# Reading a Nanobody Interface, One Mutation at a Time

The target is a bacterial SH3 domain-containing protein, and the binder is a nanobody.

Target sequence: MALLRVSGFHNIAAQPQREEELILNTAHIMLAYPDIQSPSRGTLVQLVHGDQILIAMKFDEFWTLVQRET

Starting nanobody: DVQLVESGGGSVQAGGSLRLSCAASGKILSIYSMGWFRQAPGKEREGVAAGPSSSGRTYYADSVKGRFTVSLDNAENTVYLQMNSLKPEDTALYYCAALVVTEDSDGDYYLYQYWGQGTQVTVSS

Backbone model:
Amino acid sequence: MALLRVSGFHNIAAQPQREEELILNTAHIMLAYPDIQSPSRGTLVQLVHGDQILIAMKFDEFWTLVQRET
Amino acid sequence: DVQLVESGGGSVQAGGSLRLSCAASGKILSIYSMGWFRQAPGKEREGVAAGPSSSGRTYYADSVKGRFTVSLDNAENTVYLQMNSLKPEDTALYYCAALVVTEDSDGDYYLYQYWGQGTQVTVSS
Repeated sequence: MALLRVSGFHNIAAQPQREEELILNTAHIMLAYPDIQSPSRGTLVQLVHGDQILIAMKFDEFWTLVQRET
Repeated sequence: DVQLVESGGGSVQAGGSLRLSCAASGKILSIYSMGWFRQAPGKEREGVAAGPSSSGRTYYADSVKGRFTVSLDNAENTVYLQMNSLKPEDTALYYCAALVVTEDSDGDYYLYQYWGQGTQVTVSS
């Protein structure tokens, strides 16, 4: 378990949000995917409680970060 | 315009097995993920198992690793949860969830998460 400081968007499935800094607990990550709209710049993260966030980091970078910190 | 239908819940004695299934139907361009959540009375909803994703990755909650297996039939848009060695603490309402790619009227894609109604699993000691 690690707490990551990342840039991204909350609740992207509901409506557009402003980019902000987020604290992400790696224990809350279910699965992660390259963003459909911007796969070179974004990662969609599905959380264990059912919510999603969009991380402003491409998938390979994000996944490397998660693996390094856990 | 997308419906998720769970089945396979029921009552079983501890040590037993159940197989849940969840079929997605409706207006679906593609599915990012399908998986299972559960909620026991007085507890928060928790992710149980999901995947495999397009990259082959699968999620399991620590409490179910080695006992539960999630699998996906892409041709039928159906996810399964094989639950073995069931324990009383597995008793919960099990929900299917699917993260689906949808197309809006402008031809842009977006994601929306759909939920089933839930199927009850009860494990008696």

Every structure and every binding outcome here comes from computation, not from a laboratory measurement. Residues are numbered sequentially along each chain.

## S33->R/L111->Y

What happens when S33, in CDR1, becomes arginine while L111, in CDR3, becomes tyrosine?

The double mutant is expected to be a weaker binder, so the starting design stays the best design so far. S33 had hydrogen-bonded to the target's Y33 and Q46, and L111 had rested against the target's L44. The model cannot place the new version with confidence, so contacts don't explain the drop, and neither mutation can be singled out.

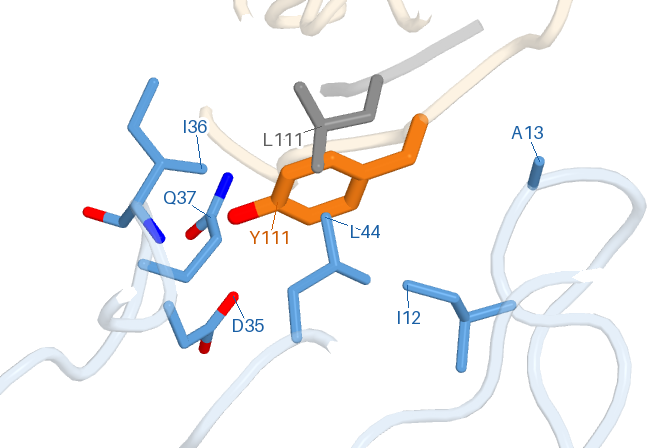
L111->Y laid onto the earlier design's pose, with the old side chain in gray, the new one in orange and target residues including I12, D35, I36 and L44 in blue. The close-ups each come from a single predicted structure, whose polar contacts are dashed; some don't hold up in repeat predictions, and the text doesn't count them.

## Y32->F

Y32, also in CDR1, differs from phenylalanine only by a hydroxyl group. Does removing that group matter?

By the model, this mutant is much less likely to bind, and it is set aside. Y32 had lain against the target's Y33 and I36 and hydrogen-bonded to the backbone of P34. Phenylalanine cannot make that hydrogen bond, but with no reliable pose to inspect, the size of the fall remains unexplained.

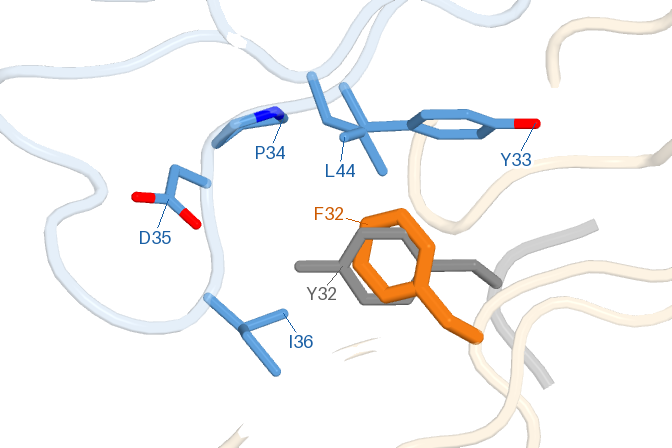
Y32->F, with the target's Y33, P34, D35, I36 and L44.

## Y32->I

What if the same tyrosine becomes isoleucine, which has neither ring nor hydroxyl?

The model ranks it level with the best design so far, which is kept. I32 still touches the target's Y33 and I36, though the hydrogen bond to P34's backbone is gone. Nearby, S33 loses its contacts with the target's Y33, and Y109 leaves I36, while Q113 now touches Q52. Keeping the greasy contact may offset some of these losses, an inference that leaves phenylalanine's poor showing a puzzle.

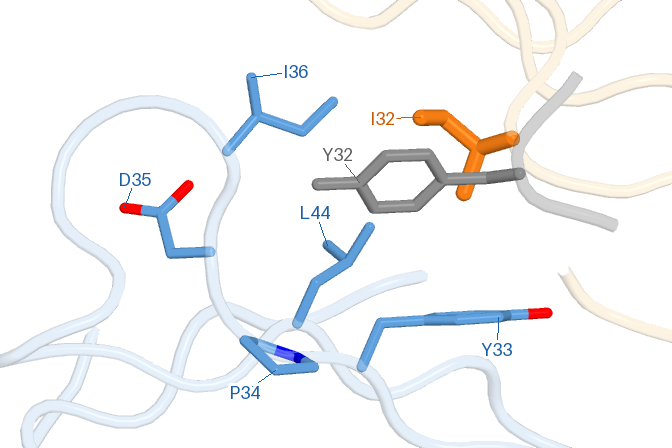
Y32->I, with the target's Y33, P34, D35, I36 and L44.

## Y59->K/D108->L

Y59 is in CDR2 and D108 in CDR3. How does the design fare with lysine at the first and leucine at the second?

It ranks far lower by prediction, and the best design so far is unchanged. Y59 had covered the target's M30, L31 and V48, while D108 had only grazed Q37. Lysine's charge probably suits that hydrophobic patch less well than an aromatic ring does. Still, the pose is unreliable and the mutations came as a pair, so the blame can't be assigned.

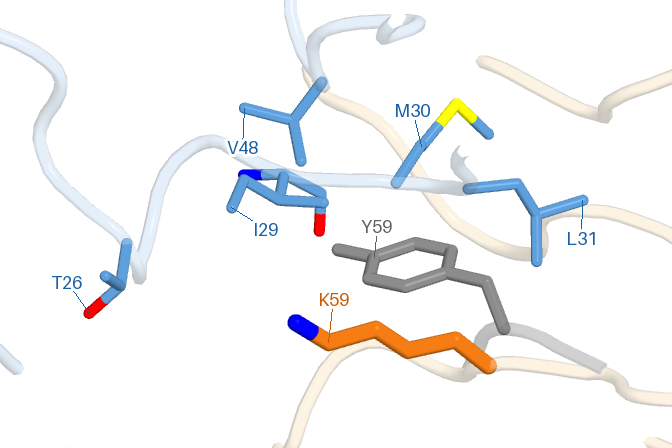
Y59->K laid onto the earlier design's pose, with the target's T26, I29, M30, L31 and V48.

## D108->S

What does D108 contribute by itself, if serine replaces it?

Very little, it seems: the mutant is predicted to bind about as well as before, and the best design so far stays in place. The aspartate's slight touch on the target's Q37 disappears, and serine finds no lasting contact. A side chain that did so little at the interface was probably easy to replace.

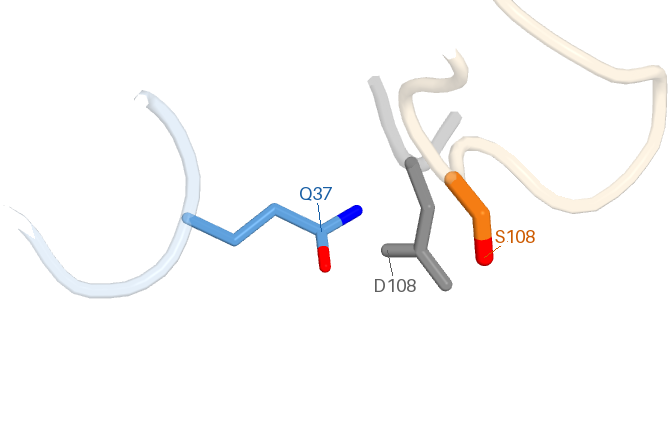
D108->S, with the target's Q37.

## L111->R

L111 sits in CDR3. What follows from exchanging its greasy side chain for a long, positively charged one?

This mutant is expected to be a far stronger binder, and it becomes the best design so far. L111 had touched only the target's L44; R111 keeps that contact, adds I12 and forms a salt bridge with D35. The pairing of opposite charges is a likely reason for the gain. Around it, Y32 now hydrogen-bonds to D35, E44 to H49, and L99 reaches Y33, though Y109 loses I36.

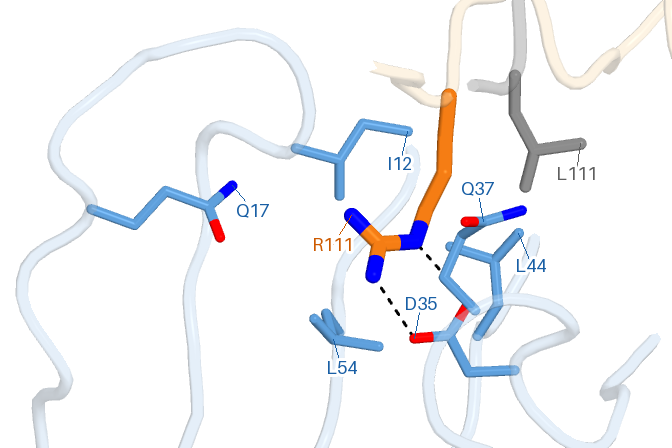
L111->R, with the target's I12, Q17, D35, Q37, L44 and L54.

## S33->D

With R111 in place, can S33 in CDR1 take on a negative charge?

The mutant ranks far worse in the model, so S33 is retained. The serine had touched the target's Y33 and hydrogen-bonded to it. Aspartate could in principle hydrogen-bond there too, but the model offers no dependable pose, and the contacts give no explanation.

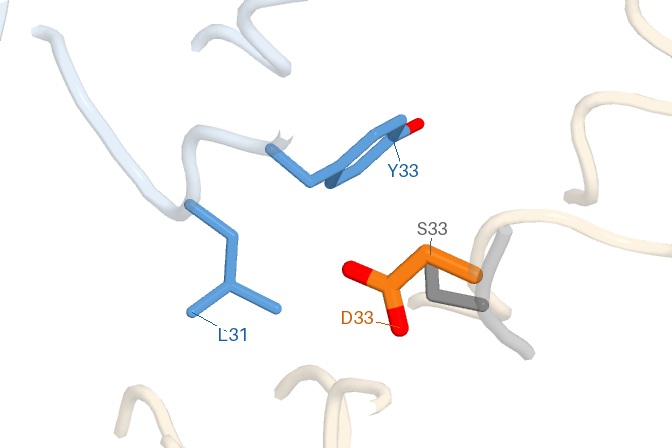
S33->D, with the target's L31 and Y33.

## Y32->R/S33->D

Does the same aspartate fare differently beside an arginine at position 32?

No: this pair is also much less likely to bind, by the model, and the best design so far stands. Y32 had been busy, touching the target's Y33, I36 and L44 and hydrogen-bonding to D35 and to the backbone of I36. S33 had engaged Y33. No trustworthy arrangement replaces these contacts, so the cause stays open.

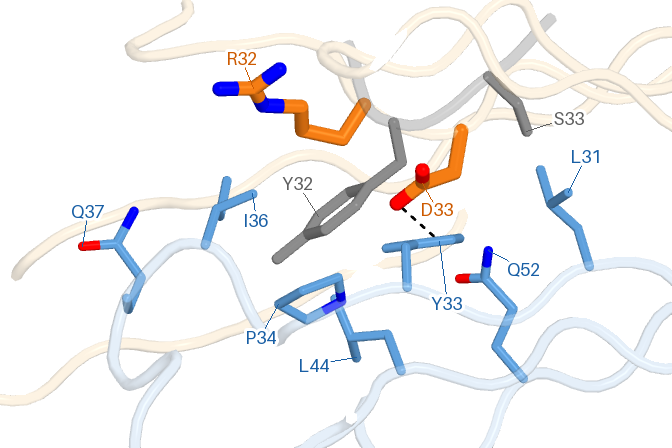
Y32->R/S33->D, with target residues including L31, Y33, I36, L44 and Q52.

## Y32->F/Y59->Q

What if two tyrosines change at once, Y32 in CDR1 to phenylalanine and Y59 in CDR2 to glutamine?

A far weaker binder is expected, and neither mutation is carried forward. Y32's contacts were those just described, while Y59 covered the target's M30, L31 and V48. Glutamine is polar and lacks a ring, which probably makes it a poor match for that greasy patch. With no confident placement, the two effects can't be separated.

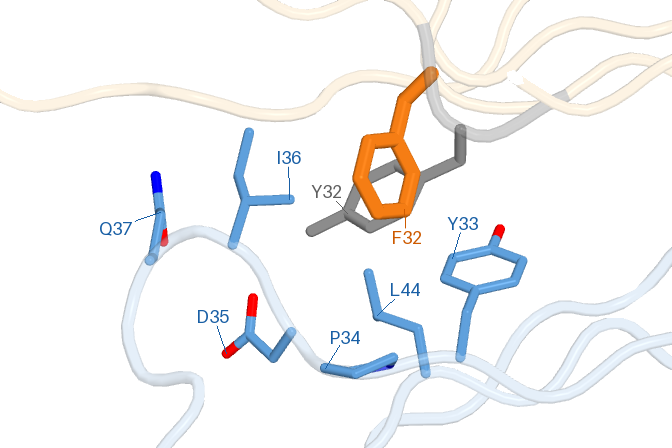
Y32->F, with the target's Y33, P34, D35, I36, Q37 and L44.

## Y32->L

Isoleucine has already been tried at position 32. Does leucine, its close relative, do as well now that R111 is present?

It ranks lower by prediction, and Y32 stays. Leucine only brushes the target's Y33 and L44, and both of the tyrosine's hydrogen bonds vanish. R111 also loses I12, and E44 loses H49, despite small gains such as A50 against L31. The thinner contact at position 32 is a plausible reason for the decline.

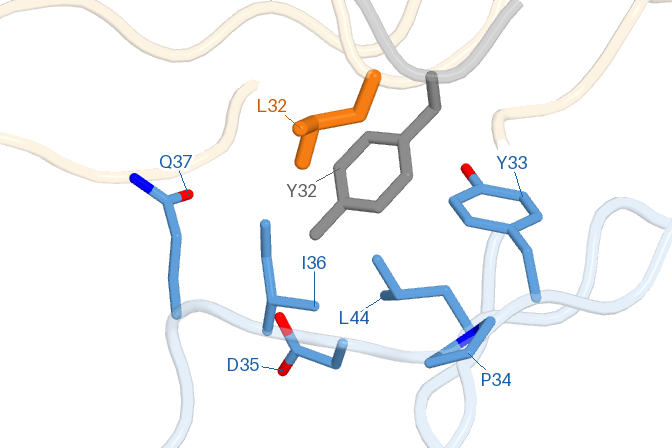
Y32->L, with the target's Y33, P34, D35, I36, Q37 and L44.

## R111->L/Y112->I

What happens if R111 returns to leucine while its CDR3 neighbor Y112 becomes isoleucine?

The model puts this design far behind, and R111 is kept. The arginine's salt bridge with the target's D35 goes, along with its contacts to I12 and L44; L111 meets I36 instead, and the whole pose shifts. Position 112 has no steady contact before or after. Leucine has no charge to offer D35, which probably hurts, though the mutations were made together.

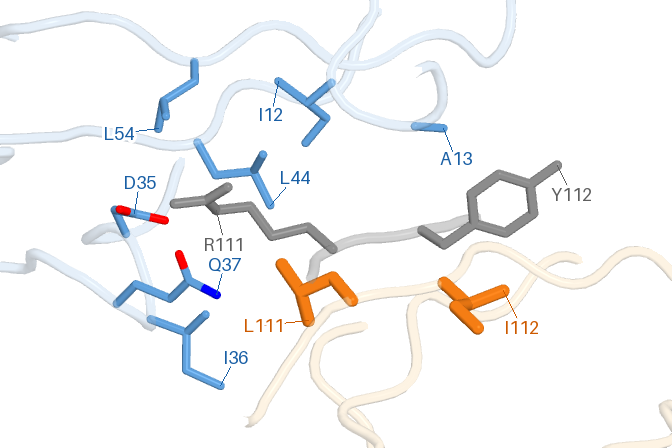
R111->L/Y112->I, with target residues including I12, D35, I36, L44 and L54.

## S54->T/R111->L

Is the result any different when leucine at 111 is paired with threonine at S54, in CDR2?

This pair, too, is expected to be a much weaker binder, and the best design so far holds. L111 keeps the target's L44 but loses I12 and the salt bridge with D35. S54's faint touch on Y33 also goes, as do the hydrogen bonds from Y32 to D35 and from E44 to H49. The missing charge pair again seems a likely factor, though not an isolated one.

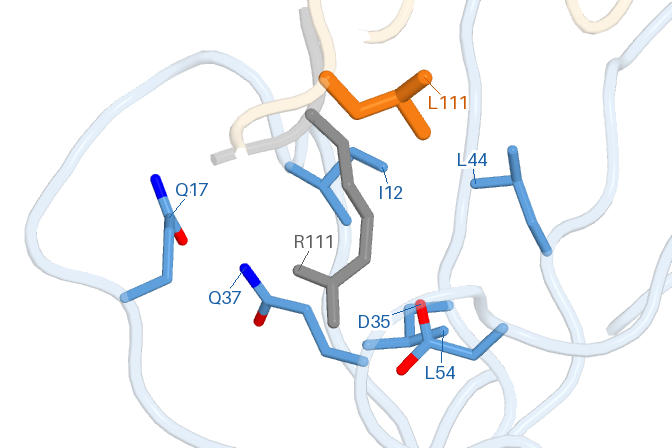
R111->L, with the target's I12, Q17, D35, Q37, L44 and L54.

## Y109->P/R111->Y

Could tyrosine at 111 stand in for arginine, with proline at Y109 in the same loop?

Prediction ranks the pair far worse, and it is dropped. Y111 still touches the target's I12 and L44, and it hydrogen-bonds to D35 and to I36's backbone. P109 contacts Q37, also through a backbone hydrogen bond. Yet Y32 loses its hydrogen bonds, and a neutral tyrosine cannot form a salt bridge with D35, which may be the cost here.

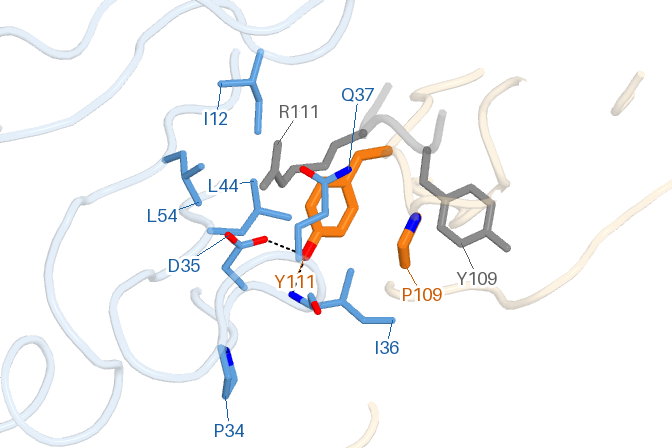
Y109->P/R111->Y, with target residues including I12, D35, I36, Q37 and L44.

## Y32->R/P52->D

How does arginine at position 32 behave when P52, in CDR2, becomes aspartate?

The pair is more likely to bind, by the model, and becomes the best design so far. R32 keeps the target's Y33 and I36 but gives up L44 and the tyrosine's hydrogen bonds. D52 touches Y33, where P52 had no steady contact. F37 gains Q46 and V48, and A50 gains L31, while E44, S53 and R57 each lose a contact. This mixed ledger doesn't clearly explain the gain, and credit can't be divided.

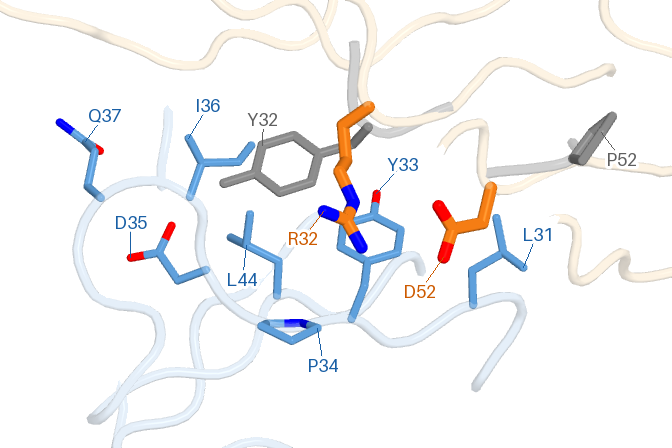
Y32->R/P52->D, with target residues including L31, Y33, D35, I36 and L44.

## L99->H

L99 is in CDR3. Will histidine do in its place?

The mutant is predicted to be a far weaker binder, so leucine remains. L99 had rested against the target's Y33 and Q52. Histidine is more polar and may suit that contact less well, but without a reliable pose this is only a suggestion.

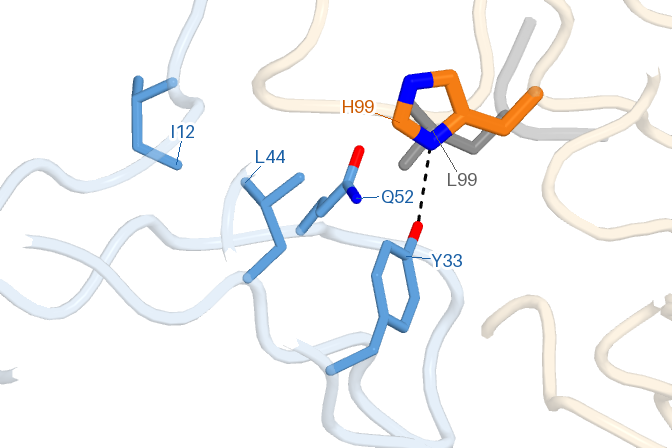
L99->H, with the target's I12, Y33, L44 and Q52.

## A50->W/D52->W

What do two large tryptophans do in CDR2, at A50 and D52?

They send the design far down the predicted ranking, and both are rejected. A50 had touched the target's L31, and D52 had touched Y33. So much added bulk may not fit, but the model gives no secure pose to confirm it, or to show which tryptophan matters more.

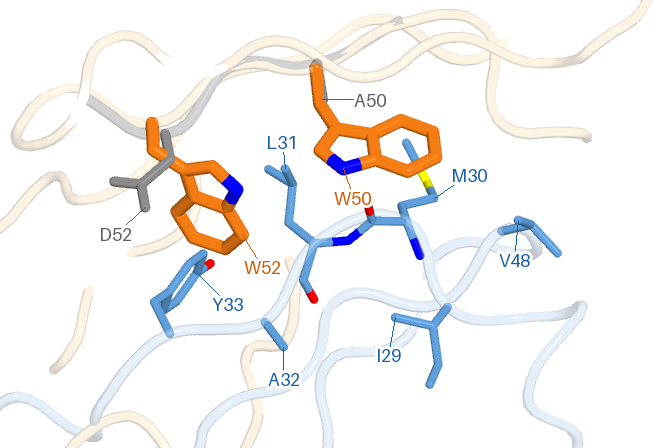
A50->W/D52->W laid onto the earlier design's pose, with target residues including M30, L31, Y33 and V48.

## S33->D/L99->M

Finally, what if aspartate returns at position 33, now alongside R32 and D52, while L99 becomes methionine?

This design ranks better in the model and becomes the best design so far. D33 touches the target's L31, Y33 and Q46 and hydrogen-bonds to the last two. M99 keeps Q52 and exchanges Y33 for L44. Y109 regains I36, and R111 adds a backbone hydrogen bond to Q37, though F37 and D52 lose contacts. Aspartate's polar group suits polar partners, a likely help, but neither mutation is tested alone here.

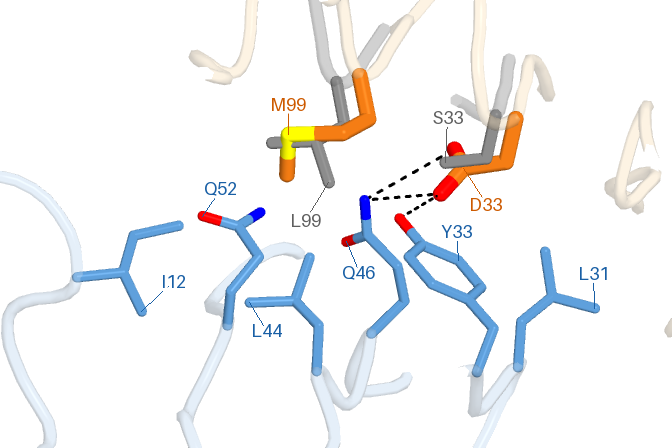
S33->D/L99->M, with the target's I12, L31, Y33, L44, Q46 and Q52.

## The design that emerges

The overall best carries R32, D33, D52, M99 and R111, and is expected to be a far stronger binder than the starting nanobody.

Final nanobody: DVQLVESGGGSVQAGGSLRLSCAASGKILSIRDMGWFRQAPGKEREGVAAGDSSSGRTYYADSVKGRFTVSLDNAENTVYLQMNSLKPEDTALYYCAAMVVTEDSDGDYYRYQYWGQGTQVTVSS

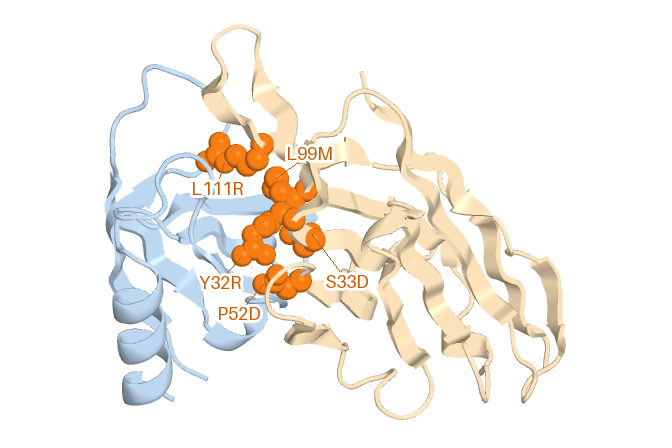
The whole final complex, with the target in pale blue, the binder in pale orange and the side chains that differ from the start as orange spheres.

## What this target wants from a binder

The predictions favor a positive charge at binder position 111, facing the target's D35. L111->R is the clearest lesson because it was tested alone; leucine and tyrosine later fell short there, though always with a second mutation.

Position 59 seems to want its aromatic ring against the target's M30, L31 and V48. Lysine and glutamine both appeared in failing pairs. Position 99 favors a flexible, greasy side chain, leucine or methionine, over histidine. At 50 and 52, paired tryptophans are best avoided.

Positions 32 and 33 depend on their surroundings. At 32, isoleucine matched tyrosine in the starting design, leucine and phenylalanine did worse, and arginine appeared in both failing and improved designs. Aspartate at 33 failed twice before joining an improved design, so it should be judged with its neighbors. Position 108 tolerates serine and seems to matter little.

Other contacts were never challenged, so they are sensible to keep rather than proven essential: F37 against the target's M30 and G50, R45 and G47 along the backbone of H49 and V48, V101 against I36, and Q113 hydrogen-bonding to Q46 and Q52.